# A nanobody against the PqqA binding protein

The target was the PqqA binding protein from Pseudomonadota: MSTPDDAPMPRITRHYRLQWEAVQDCHVLLYPEGMVKLNRSAAEILLRCDGTRTVAAIVAELEQAFDTGGLRSEVEDFLGHARHQRWIDA

The starting binder was a 118-residue nanobody: ELQLVESGGGLVQAGGSLTVSCAASGFIFSYSIMGWSRQAPGKERELVAYIFFGDYTYYEDTVKGRFTISRDNAKNTLYLQMNSLKPEDTAMYYCARFRFYTFEADYWGQGTQVTVSG

Structure prediction before any mutation:
């Protein structure tokens, strides 16, 4: 059971856009000066970074979607990286 | 201990086909993102393809339409079927386990050599 105090609700940085790119067969994160290719896991995390989900909720949804467990540390590590890169605000 | 053991490499003429295999052990294979990278002489290692938990796959542009990655979770085995081979496909092919959210591997096998003559 997640705790309510895990509470930031990550959100993609304003003016960044997550988009499927058929030519590249992956999602990309678009920003004013370029783009970043994302693997499926990174994309699925960022798709849920809309400011309405806690980290715990993102983890639970992904564990269900991928039919796997133990994703909390991987998601937290990704969100730390994304925050450092300014891909997300919180 | 975690092991990735590739096999099935060899010499093949241009236009030919070859399948390489990777036997995996020491981790939960079905929960892992698996893939293939290759390194040609004098070049950096490059991603070829990877496969997620289900049937989702990703291919680099240079191999799309020619190579097919697949997995057999019951046998803990990863495959790469290579068709329409070109001399530029000549490389050491490495089985890899991939990190959850990047295109980077965190573990590699010793590789199997594929040489395409033509």
């Amino acid at each position: 059971m997640s705790t309510p105090d895990d509470a930031p609700m990550p959100r993609i940085t304003r003016h960044y856009r997550l988009q499927w790119e058929a030519v590249q067969d992956c999602h990309v994160l678009l920003y004013p000066e370029g783009m970043v290719k994302l693997n499926r896991s990174a994309a699925e995390i960022l798709l849920r970074c809309d400011g309405t989900r806690t980290v715990a909720a993102i983890v639970a949804e992904l564990e269900q979607a991928f039919d796997t467990g133990g994703l909390r540390s991987e998601v937290e590590d990704f969100l730390g990286h994304a925050r450092h890169q300014r891909w997300i605000d919180a | 201990e975690l092991q990735l053991v590739e096999s099935g490499g060899g010499l093949v003429q241009a236009g030919g086909s070859l399948t390489v295999s990777c036997a995996a052990s020491g981790f939960i294979f079905s929960y892992s993102i698996m893939g293939w990278s290759r390194q040609a002489p004098g070049k950096e290692r490059e991603l070829v393809a990877y496969i997620f938990f289900g049937d989702y796959t990703y291919y680099e542009d240079t191999v799309k339409g020619r190579f097919t990655i697949s997995r057999d979770n019951a046998k803990n085995t990863l495959y790469l079927q290579m068709n329409s081979l070109k001399p530029e496909d000549t490389a050491m092919y490495y089985c890899a386990r991939f990190r959850f959210y990047t295109f980077e591997a965190d573990y590699w096998g010793q590789g199997t050599q594929v040489t395409v003559s033509g």

The site comprised the target's helical residues R40, S41, A42, I45, A65, F66, L71, E74, D77 and F78, with D25 on a strand and N39 and D67 to G69 in loops. The nanobody's CDR2 initially lay against target R40 and F66, while CDR3 reached from target K37 across to F78. Numbering is sequential along each chain and follows no antibody scheme. All structures and binding effects came from scoring modelled interfaces, and none was measured.

## CDR3 and the helical face

The first variant combined R99Y, F100R and Y101D, and was predicted to bind far more weakly than the start. Binder F100 had rested against the target's S41, F66, L71 and E74, while binder Y101 lay against target F78 and hydrogen-bonded to D77. The variant could not be placed reliably. Charged side chains probably suited this partly hydrophobic surface poorly, especially an aspartate near target D77.

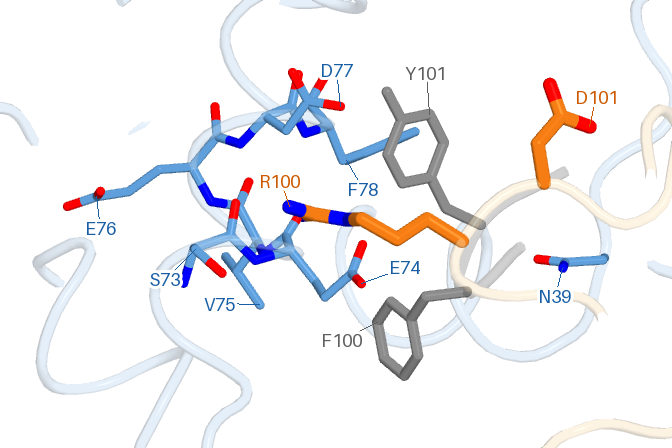
Y101D and F100R laid onto the earlier pose near target E74, D77 and F78, with old side chains gray, new ones orange and target residues blue. Each close-up shows one of several predicted models, with close polar atoms joined by dashes; the text follows the consensus of the predictions, so the two can differ.

Y50N with F100Y also scored far below the start. Binder Y50 had only grazed target N39 and R40, whereas F100 was closely surrounded. An added hydroxyl may have been hard to accommodate there, but no dependable pose emerged, and either change could have been responsible.

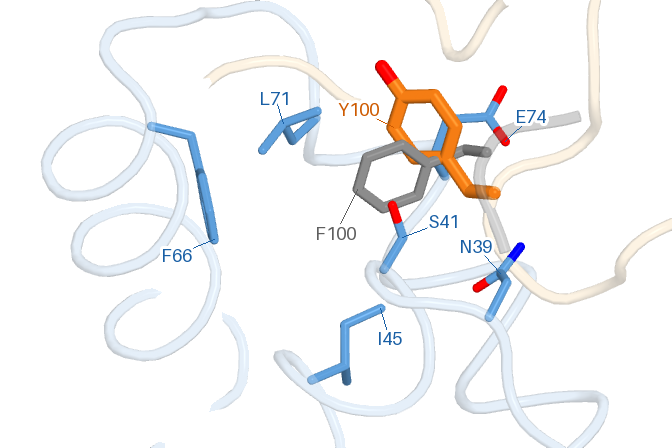
F100Y among target S41, I45, F66, L71 and E74.

## CDR1, CDR2 and the flank of CDR3

Y31N and F52Y together were predicted to improve binding, giving a new best design so far. Binder Y52 kept the ring contacts with target R40, S41 and F66, and added hydrogen bonds to S41 and the R40 backbone. Binder N31, like the tyrosine before it, only brushed the target loop around T68. Neither change could be credited separately.

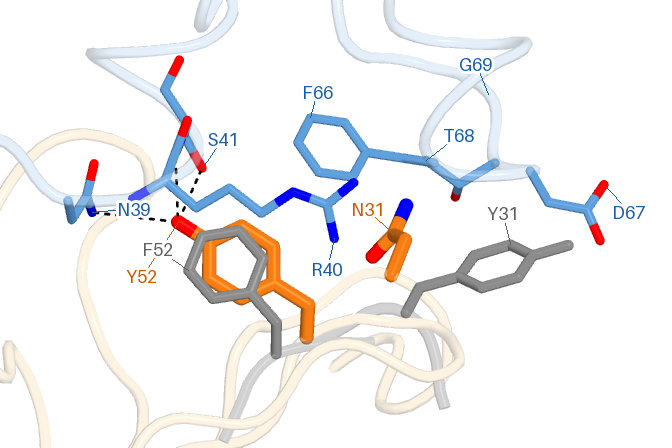
F52Y and Y31N with target R40, S41 and F66 to G69.

Adding S32A, Y56E, F103D and E104R reduced predicted binding, and the variant was dropped. Binder E56 exchanged packing against target R40 for a salt bridge, while D103 gave up the phenylalanine's contact with target K37 and L38. Binder T102 also lost its backbone hydrogen bond to target N39. Positions 32 and 104 had no steady contact before or after, and the mixed picture singled out no cause.

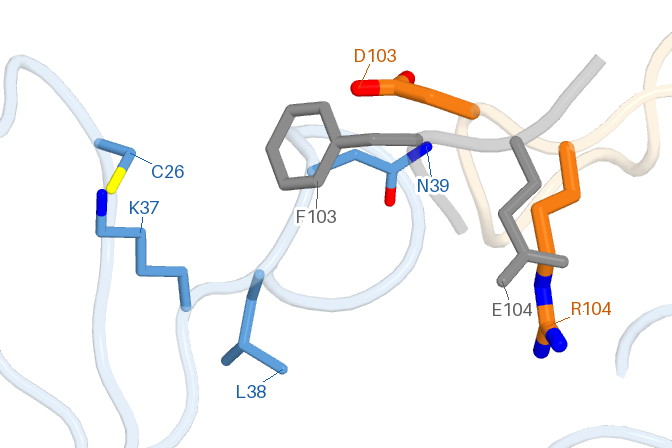
F103D and E104R with target C26, K37, L38 and N39.

A variant with F53P, Y56E and T102S scored above the best design so far and replaced it. Binder E56 again paired with the positive charge of target R40, and S102 preserved the backbone bond to target N39. P53 stayed against target F66 and T68, while its neighbour G54 gained a backbone-to-backbone hydrogen bond with that same F66. Proline may have helped shape CDR2 for this approach, although binder Y52 lost its hold on target S41.

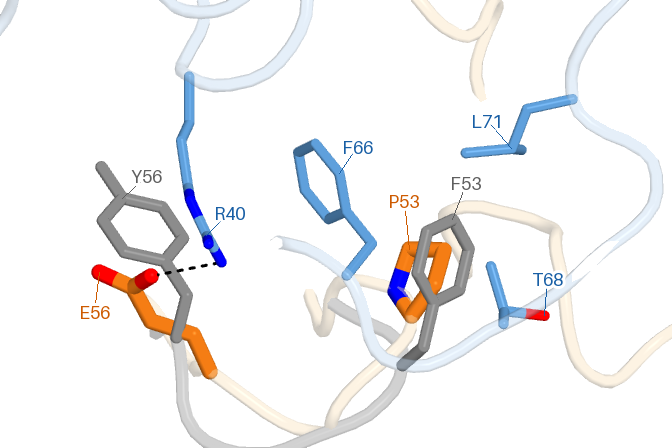
F53P and Y56E with target R40, F66, T68 and L71.

S30R, N31R, S102G and F103D were expected to reduce affinity sharply. Binder N31 had by now been hydrogen-bonding to the backbone of target G69 and G70. R31 bonded to target T68 through its own backbone instead, and R30 found no steady partner. D103 bonded to target N39, but the backbone bonds from binder positions 100 and 102 to that residue disappeared, as did the one from binder G54 to target F66.

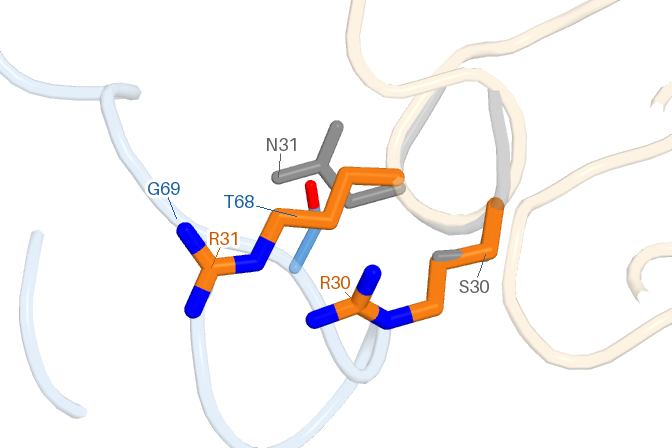
N31R and S30R near target T68 and G69, with the old binder laid onto the new pose.

The combination of S30R, M34I, G54N and F103D was predicted to bind more tightly and was carried forward. Binder N54 kept the backbone bond to target F66, settled against that residue and added a hydrogen bond to the backbone of target A65. D103 traded aromatic packing for a bond to target N39, while R30 and I34 made no lasting contact. Since S30R and F103D also appeared in the previous variant, its loss more likely involved N31R or S102G.

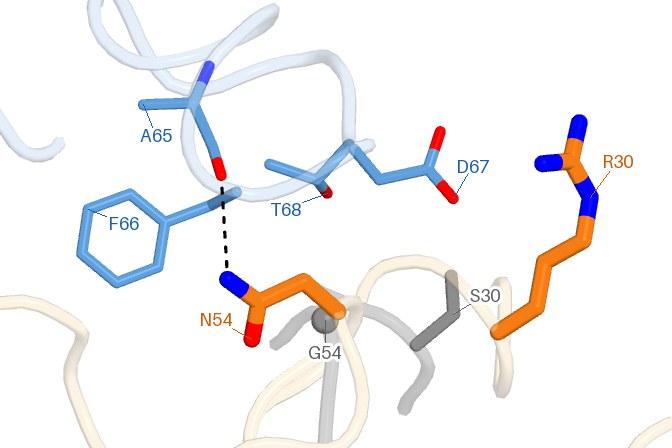
G54N and S30R with target A65 to T68.

## Around the target's N39, D77 and F78

Predicted binding was greatly reduced by N54F, E56D and Y101V. Binder F54 lost the bond to target A65, although D56 retained the salt bridge to target R40. V101 still touched target F78 and made new backbone bonds, but no longer reached target A42 or D77. Either the missing ring or the missing asparagine could have mattered.

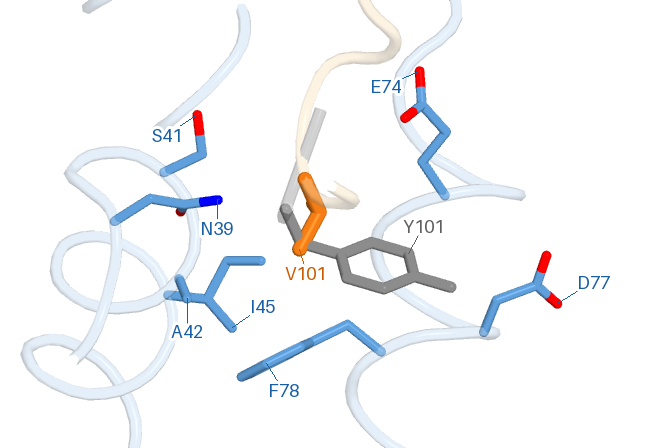
Y101V among target A42, I45, E74, D77 and F78.

Y50I, Y52W, R99S and Y101L scored far below the best design so far. They removed binder R99's salt bridge to target D77 and the tyrosine ring beside it, and put a bulkier ring at the position facing target R40 and F66. With no trustworthy pose, these effects could not be separated.

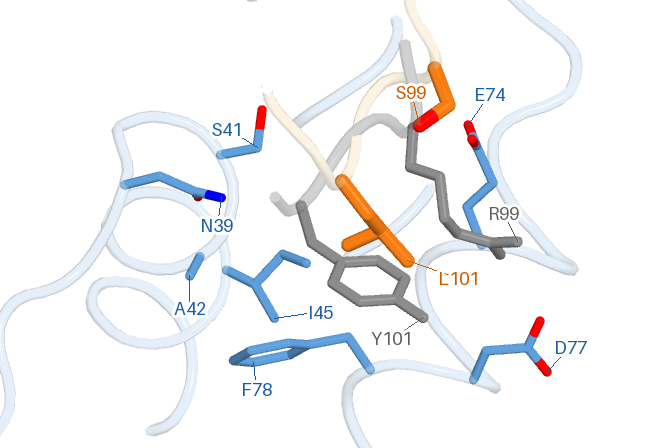
Y101L and R99S near target E74, D77 and F78.

P53Q with Y101T was predicted to impair binding severely. Binder Q53 touched target T68 as proline had, but T101 retained only target F78, losing A42, E74 and D77. A short, branched side chain probably could not span the surface that tyrosine had covered.

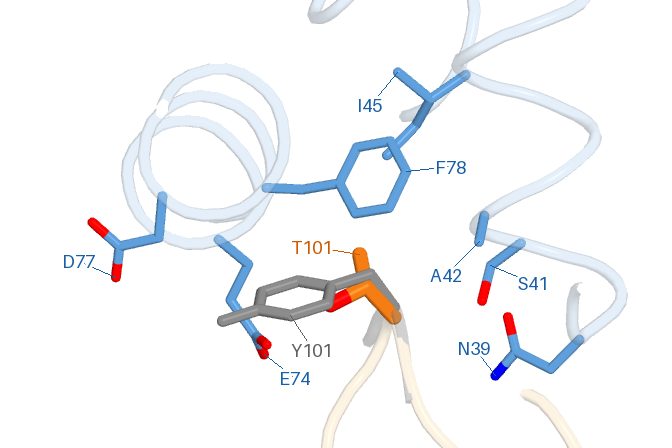
Y101T with target A42, E74, D77 and F78.

With Y50F, Y52T, R99W and S102D, expected affinity fell steeply, and no convincing complex was modelled. The changes took away the binder ring lying on target R40 and F66, along with the arginine paired with target D77. They also added negative charge to a loop facing an already acidic helix, which may have compounded the loss.

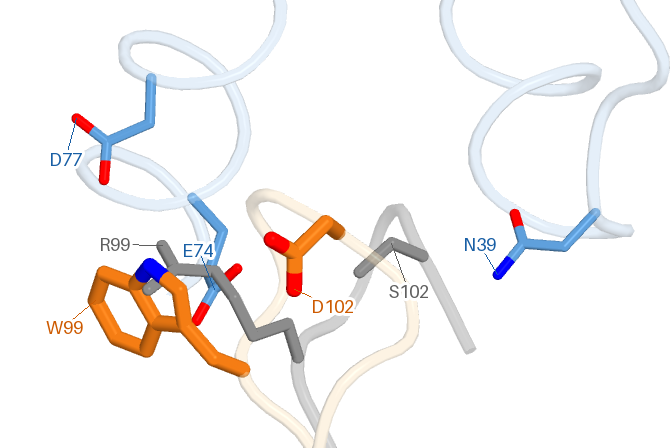
R99W and S102D laid onto the earlier pose near target N39, E74 and D77.

Y101R and D103K were likewise predicted to weaken binding greatly. Arginine might seem a natural partner for target E74 and D77, but the variant found no reliable placement. Charge apparently did not compensate for giving up the binder's tyrosine ring and the aspartate that had bonded to target N39.

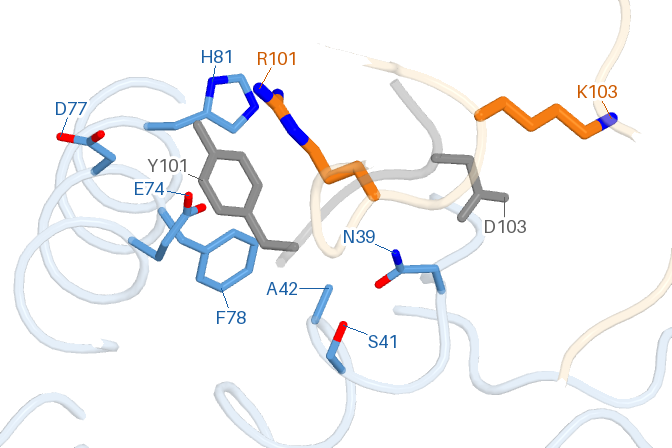
Y101R and D103K laid onto the earlier pose near target N39, E74, D77 and F78.

## CDR1 and the base of CDR3

The N31I and S32A variant scored far below the best design so far. Binder N31 had nestled against target T68 with a backbone hydrogen bond, whereas I31 only skimmed T68 to L71. A small polar residue probably suited this loop better, though an indirect effect of A32, which made no steady contact, remained possible.

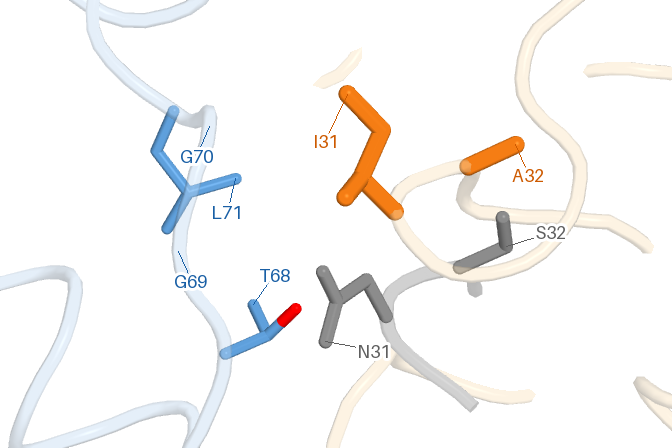
N31I and S32A beside target T68 to L71.

I33V with D106Y was expected to enhance affinity, and both changes were kept. Neither new side chain engaged the target steadily, but binder D106 had sat close to target E74, so relief of charge repulsion was a plausible explanation. Elsewhere, binder Y52 regained contact with target S41, and binder F100 recovered its backbone bond to target N39 as D103 lost its own bond there.

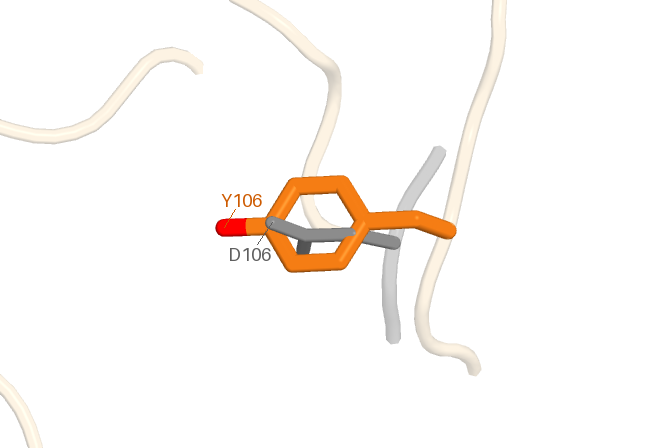
D106Y, with no target residue close enough to be drawn.

## The rings beside the target's S41 and F66

Y52F and F100S were predicted to impair binding greatly. Binder F100 had been nested among target S41, I45, F66, L71 and E74, a space serine could hardly fill. The variant had no credible pose, and loss of that ring seemed the likelier cause.

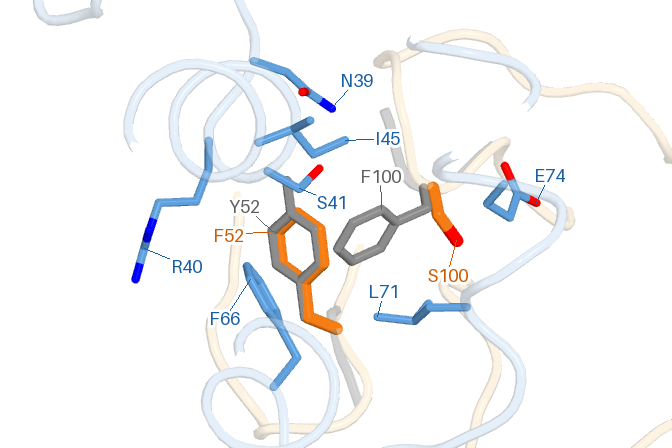
F100S and Y52F laid onto the earlier pose near target S41, I45, F66 and L71.

When Y52F came with R99K, predicted binding was essentially unchanged, and the best design so far stood. Binder F52 touched target R40, S41 and F66 just as tyrosine had, and K99, like the arginine by this stage, only grazed the target. This suggested that the hydroxyl at 52 was dispensable here, and that F100S had driven the preceding loss.

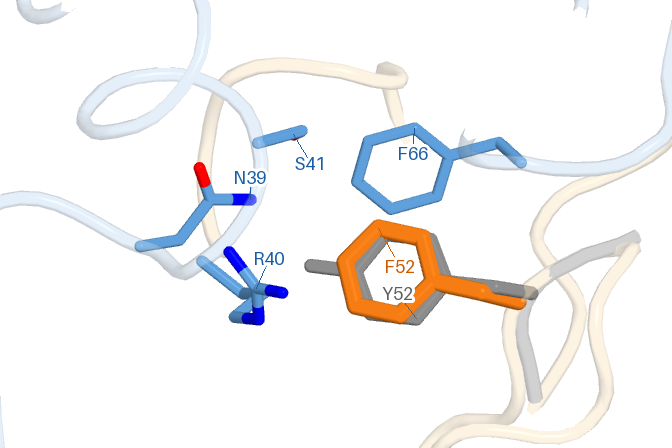
Y52F beside target N39, R40, S41 and F66.

Y52A with S102N was predicted to bind much more weakly and could not be positioned with confidence. Alanine removed the ring covering target R40, S41 and F66, probably a costly loss, although asparagine might also have disturbed the binder's backbone bond from position 102 to target N39.

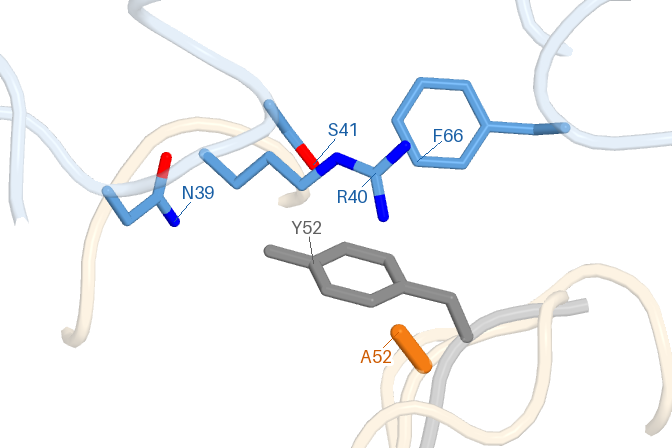
Y52A beside target N39, R40, S41 and F66.

## The whole interface

The best design overall was the one completed by I33V and D106Y, which also carried S30R, Y31N, M34I, F52Y, F53P, G54N, Y56E, T102S and F103D. It scored far above the start, and its interface was modelled with confidence.

Its sequence was: ELQLVESGGGLVQAGGSLTVSCAASGFIFRNSVIGWSRQAPGKERELVAYIYPNDETYYEDTVKGRFTISRDNAKNTLYLQMNSLKPEDTAMYYCARFRFYSDEAYYWGQGTQVTVSG

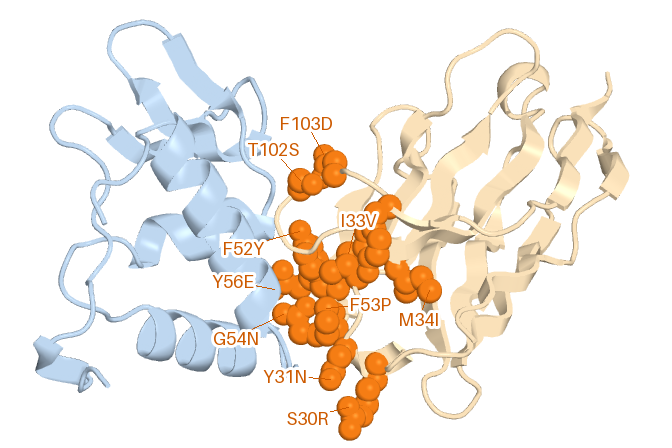
The final complex, with the target pale blue, the binder pale orange and side chains that differ from the start as orange spheres.

Because changes always came in groups, preferences at single positions remain inferences. The predictions favor an aromatic core on the binder: phenylalanine at 100 against target I45, F66 and L71, tyrosine at 101 across target E74, D77 and F78, and either ring at 52 against target R40 and F66.

Around that core, they favor compact or polar binder residues: N31 and P53 at target T68, N54 at the backbone of target A65 and F66, an acidic E56 opposite target R40, and S102 with its backbone bonded to target N39. They argue against shrinking or charging the core aromatics, replacing the asparagines with bulky side chains, and leaving a negative charge at binder position 106 near target E74.